The target is a winged helix-turn-helix transcriptional regulator from Actinomycetota.

Target sequence: MVHDDAAMLDRALAALADANRRDILERAAVRPVSISALAEPLGMSLPGVLKHVRVLEEADLLVTSKVGRVRLCEFRPRSLDEVAGWVEDRRRRWDRLLDRFATHVADREGPST

Starting nanobody, numbered sequentially along the chain: QVQLVESGGGLVQVGGSLRLSCVVSGSIDGIGYLGWYRQAPGKRREMVADISILEVTYYAGSVKGRFTISRDNAKKTSYLQMNNVKPEDTGVYYCRLWASGAYWGQGTQVTVSS

All structures and effects on binding described here are computed predictions, and none was measured.

The first step made D50P and S52G in the binder's CDR2, where D50 formed a salt bridge with target R76 and S52 hydrogen-bonded to target E74. Introducing these mutations sharply lowered predicted affinity. No reliable binding pose emerged, plausibly because both polar contacts were removed and proline and glycine can disturb a strand.

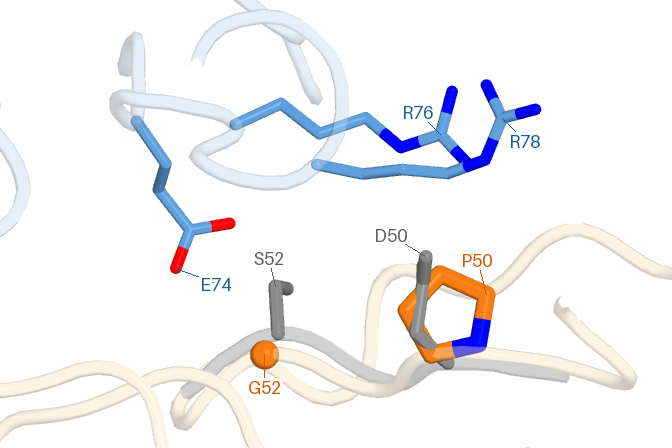
D50P and S52G overlaid on the parent pose near target E74, R76 and R78, with old side chains gray, new ones orange and target residues blue. These views use one predicted model apiece and draw its polar contacts as dashes; a bond that most other predictions lack is treated as absent in the text.

Y33K and L54R came next. In CDR1, Y33 lay against target F75, R76 and P77, while in CDR2, L54 touched target P32, L72 and E74. The predicted call was much worse. The variant could not be placed with confidence; two positive charges may have suited this arginine-rich surface poorly.

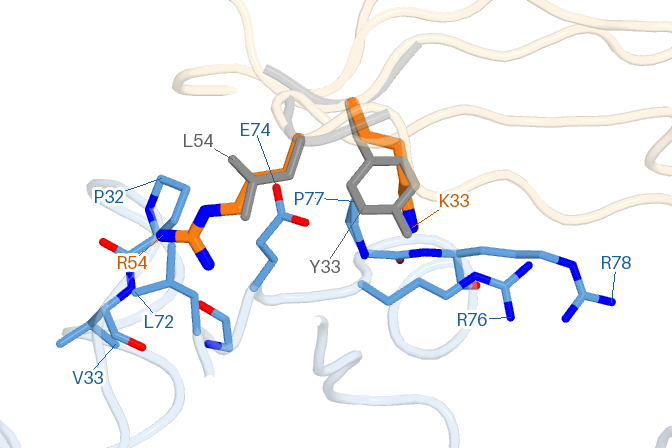
Y33K and L54R overlaid on the parent pose near target P32, L72, R76 and P77.

Y33I and L54I put isoleucine at the same two packing positions. The prediction was a large impairment, again without a dependable pose. Hydrophobicity alone was apparently insufficient at one or both sites.

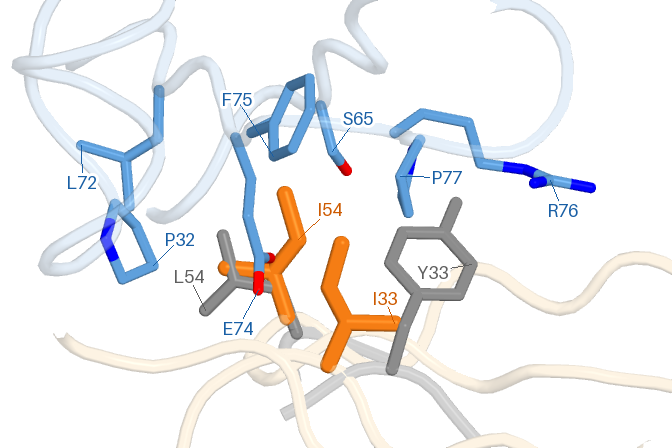
Y33I and L54I with target P32, L72, F75 and P77.

I31M changed a CDR1 residue with no stable target contact, and I53V shortened a CDR2 residue resting on target P32. This variant was predicted to associate more readily than the starting design and became the parent sequence. M31 made no steady contact, and V53 kept both the packing and a backbone hydrogen bond to target E74, so the contacts did not explain the gain.

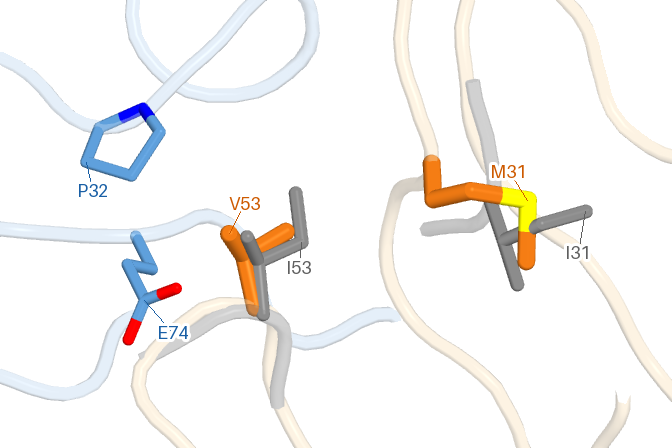
I31M and I53V with target P32 and E74.

E55D in CDR2 and G101R in CDR3 altered two residues that lacked steady target contacts. For predicted binding, the pair was very harmful. Neither new residue engaged the target, and although binder Y33 gained contact with target F75, the cause remained unclear.

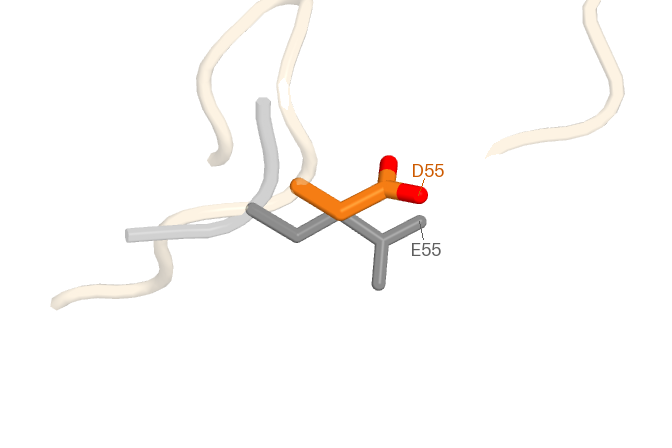
E55D, with no target residue close enough to draw.

D29W and Y33E replaced a CDR1 aspartate paired with target R31 and the tyrosine lying on target R76 and P77. Introducing them greatly reduced computed affinity. W29 lost the salt bridge and E33 touched only P77; either loss could have contributed.

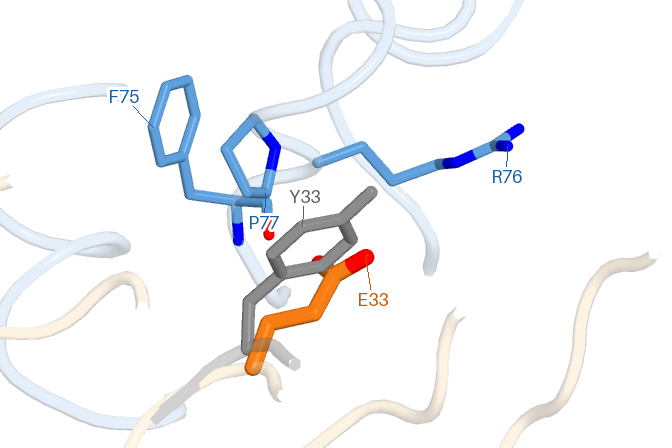
Y33E with target F75, R76 and P77.

D29W was then combined with D50W, replacing the aspartates paired with target R31 and R76. The modelled verdict was worse. W29 only grazed R31, W50 lay against target R76 and P77, and the pose shifted, pulling binder L54 off target P32. The new packing probably could not repay two lost salt bridges.

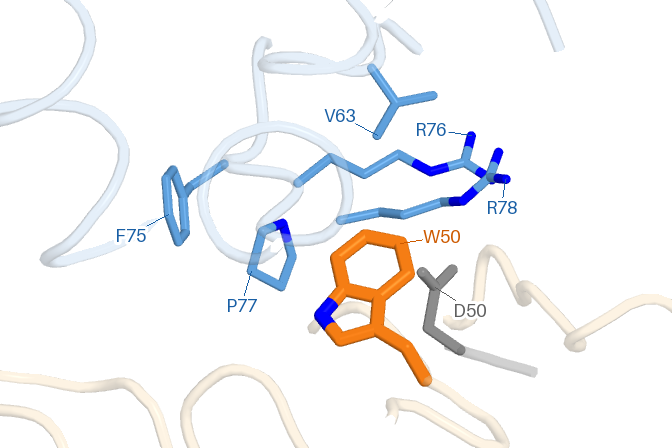
D50W with target R76, P77 and R78.

Y58E and R96M changed a CDR2 tyrosine touching target V63 and R76 and a CDR3 arginine paired with target D81. A large impairment was predicted. E58 formed salt bridges with target R76 and R78, but binder D50 lost its bridge to R76, and M96 made no lasting contact. The new charge pairs seemingly could not substitute for the original contacts.

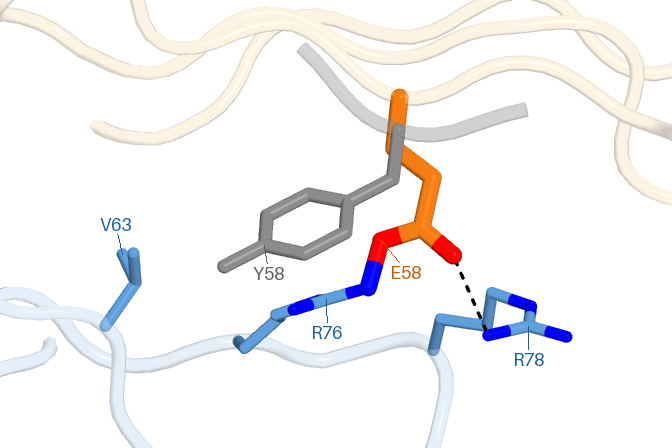
Y58E with target V63, R76 and R78.

S52E and Y58V replaced the serine bonded to target E74 and the ring against target V63 and R76. The variant was expected to associate far less readily than the parent sequence. Its pose was uncertain, though repulsion between binder E52 and target E74 was a plausible cause.

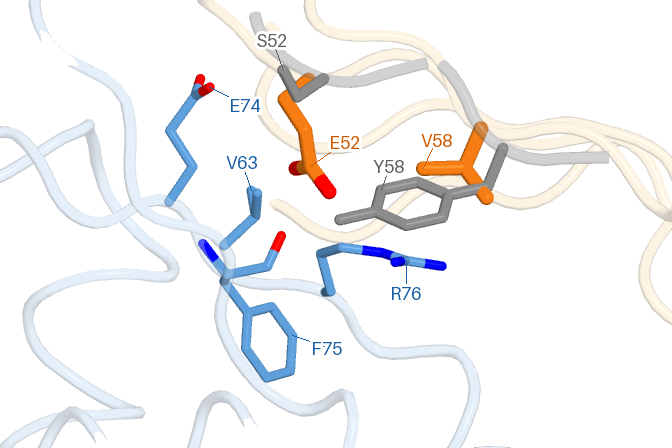
S52E and Y58V with target V63, E74 and R76.

Y33T and W98N removed two aromatic rings: Y33 touched target R76 and P77, and W98 in CDR3 touched target F75, P77 and L80. The pair was very harmful to modelled binding. No trustworthy pose was found, perhaps because too little side chain remained to cover this largely nonpolar patch.

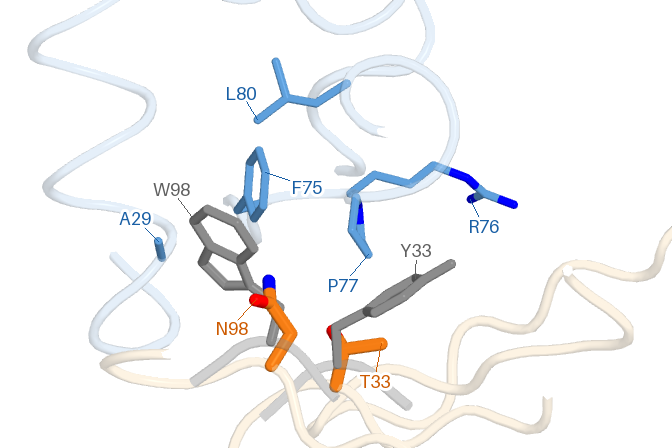
Y33T and W98N with target F75, P77 and L80.

V53L and Y58F changed the residues resting on target P32 and on target V63 and R76, respectively. Introducing them left predicted affinity about the same, and the parent sequence was kept. Both retained their contacts, suggesting that position 53 accepted several aliphatic shapes and that the Y58 hydroxyl was dispensable.

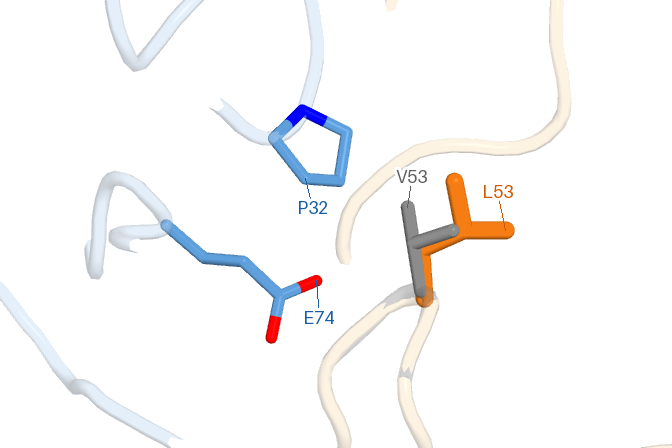
V53L with target P32 and E74.

V53H and L54M altered neighbours that both touched target P32 and bonded through their backbones to target E74. The computed call was much worse. H53 kept these contacts, whereas M54 lost its bond and exchanged target V67 and E74 for T64 and S65. That pointed toward position 54, although histidine was not tested alone.

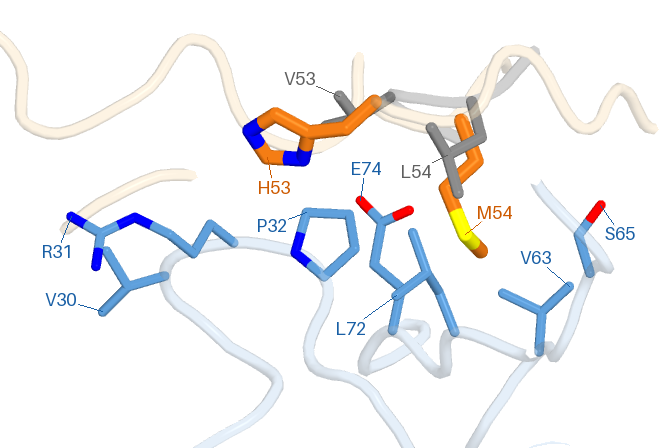
V53H and L54M with target P32, S65, L72 and E74.

D29E and D50E lengthened the acids paired with target R31 and R76. The prediction was an impairment. E50 kept its salt bridge and also touched target R78, but E29 lost its partner. Side-chain length therefore seemed to matter as well as charge.

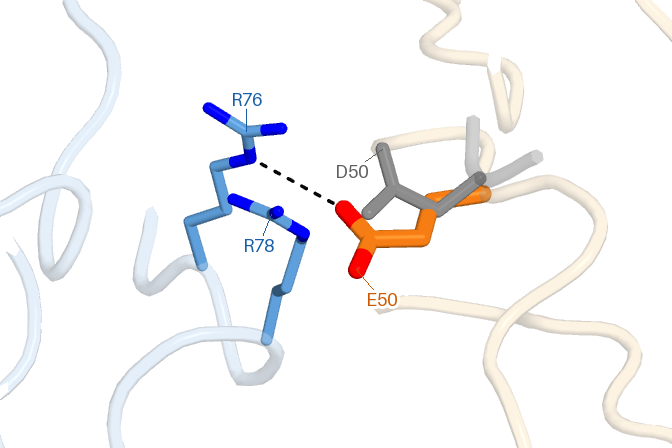
D50E with target R76 and R78.

Y33T was next paired with E55D, changing the ring on target R76 and P77 and an acid with no steady contact. The variant was predicted to associate far more readily and became the parent sequence. T33 touched P77 and hydrogen-bonded to the backbone of target F75, while D55 remained unengaged. Binder M31 gained a backbone bond with target V30 and binder D50 reached P77, although binder Y58 left target V63 and R76, and binder R44 approached the like-charged target R92.

The smaller threonine may have let CDR1 settle closer, but neither mutation was isolated. Each had appeared in a poorly ranked pair, which cast suspicion on their earlier partners, W98N and G101R.

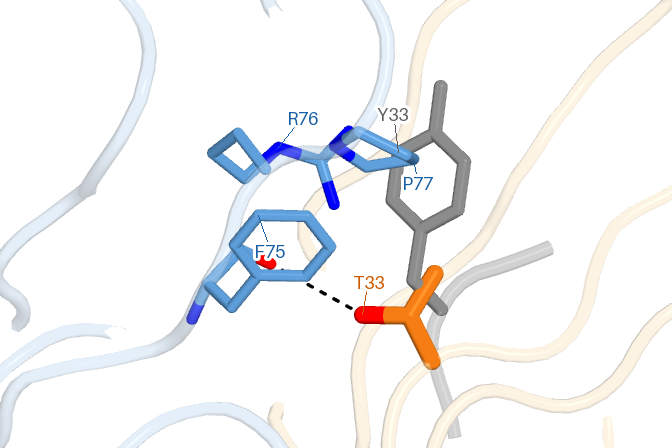
Y33T with target F75, R76 and P77.

G32Y and T33S changed a CDR1 glycine that skimmed target A29 and V30 and the threonine contacting target F75 and P77. For predicted binding, they were very harmful. Neither new residue held a contact, and the loop lost its links to target V30 and R31. Tyrosine may have crowded the loop, or serine may have lacked threonine's methyl packing.

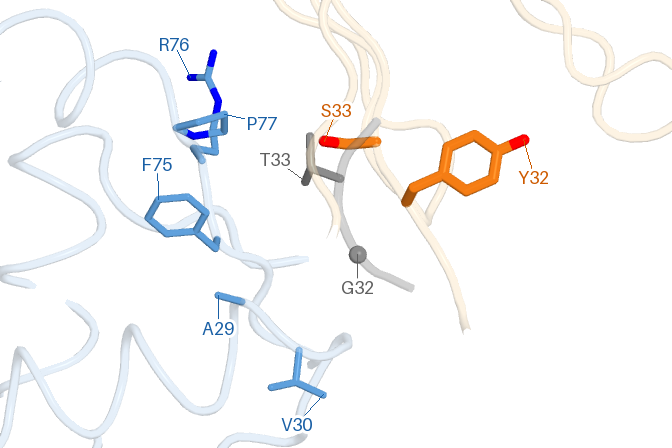
G32Y and T33S with target A29, V30, F75 and P77.

D29Q and G30S replaced the acid paired with target R31 and a CDR1 glycine lightly touching target V30 and R31. Introducing them lowered expected affinity. S30 hydrogen-bonded to the V30 backbone, but binder M31 lost its own bond there, and Q29 merely brushed R31. The new bond probably did not offset these losses.

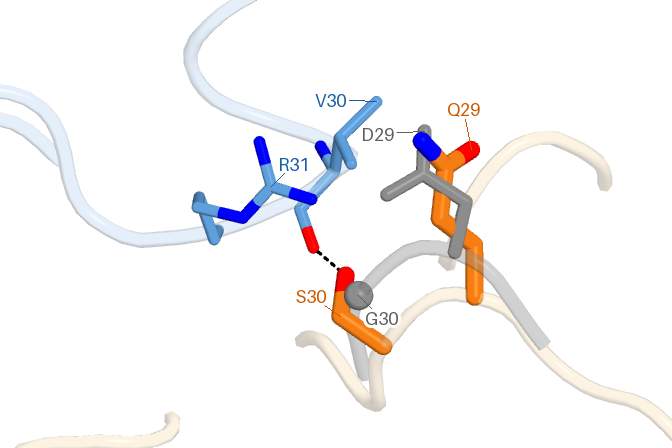
D29Q and G30S with target V30 and R31.

D29E and G32M enlarged the partner of target R31 and the glycine beside target A29 and V30. The predicted verdict was much worse. M32 lay against target V30, R31 and P32, yet E29 made no salt bridge, and binder M31 and T33 lost their hydrogen bonds. Added bulk likely displaced the loop.

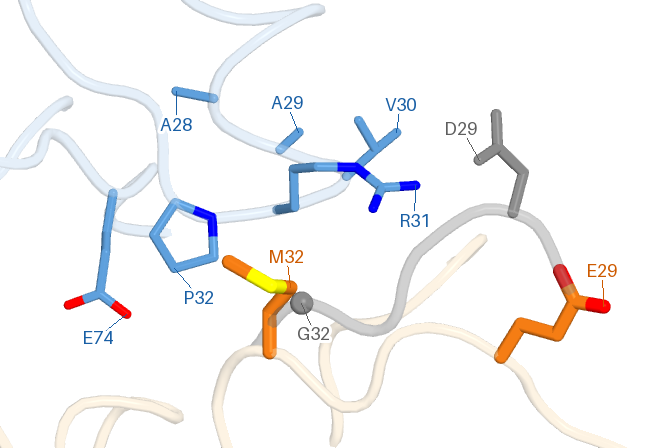
D29E and G32M with target A29, V30, R31 and P32.

L54E and R96S changed the leucine nestled among target P32, V67, L72 and E74 and the arginine paired with target D81. A large impairment was computed. E54 kept its backbone bond to E74 but lost P32, and S96 made no stable contact. Both the missing salt bridge and an acid on a nonpolar patch beside E74 were plausible costs.

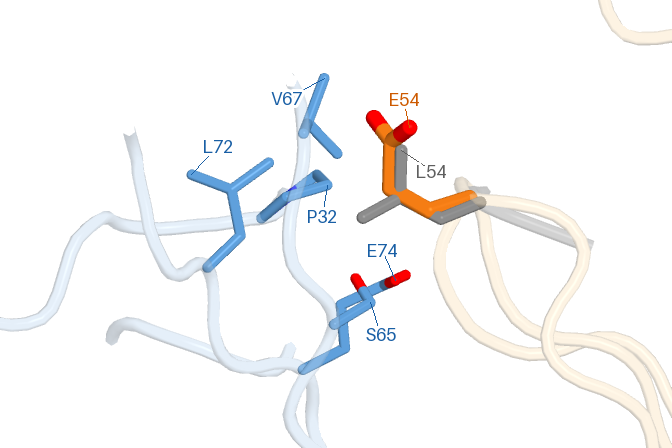
L54E with target P32, V67, L72 and E74.

The best design carried I31M, Y33T, I53V and E55D. It was predicted to bind far better than the starting nanobody, with a confidently modelled interface.

Final sequence: QVQLVESGGGLVQVGGSLRLSCVVSGSIDGMGTLGWYRQAPGKRREMVADISVLDVTYYAGSVKGRFTISRDNAKKTSYLQMNNVKPEDTGVYYCRLWASGAYWGQGTQVTVSS

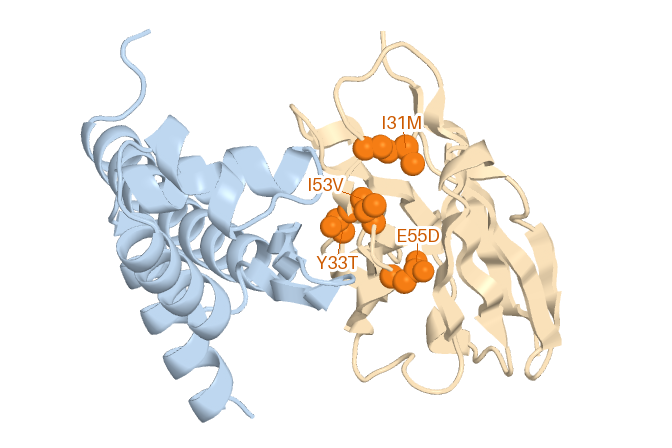
The final complex, with the target pale blue, the binder pale orange and the mutated side chains as orange spheres.

Overall, the predictions favored a binder that matched the target's charges: aspartates at binder positions 29 and 50 for target R31 and R76, and arginine at 96 for target D81. They also favored a compact CDR1, with glycines at 30 and 32, the backbone of 31 bonded to target V30, and threonine at 33 reaching the backbone of target F75.

In CDR2, the preferred residues were serine at 52 for target E74, an aliphatic side chain at 53 for target P32, leucine at 54 for target P32, V67 and L72, and an aromatic ring at 58. Binder W98 covered target F75 and P77. Framework residues Y37, R44 and M47 met target D81, D89 and R78, respectively, but were never varied.

Because mutations came in pairs, these preferences remained inferences. The predictions argued against bulk at binder position 32, charge at 52 or 54, shrinking W98, and giving up an established salt bridge in exchange for new contacts.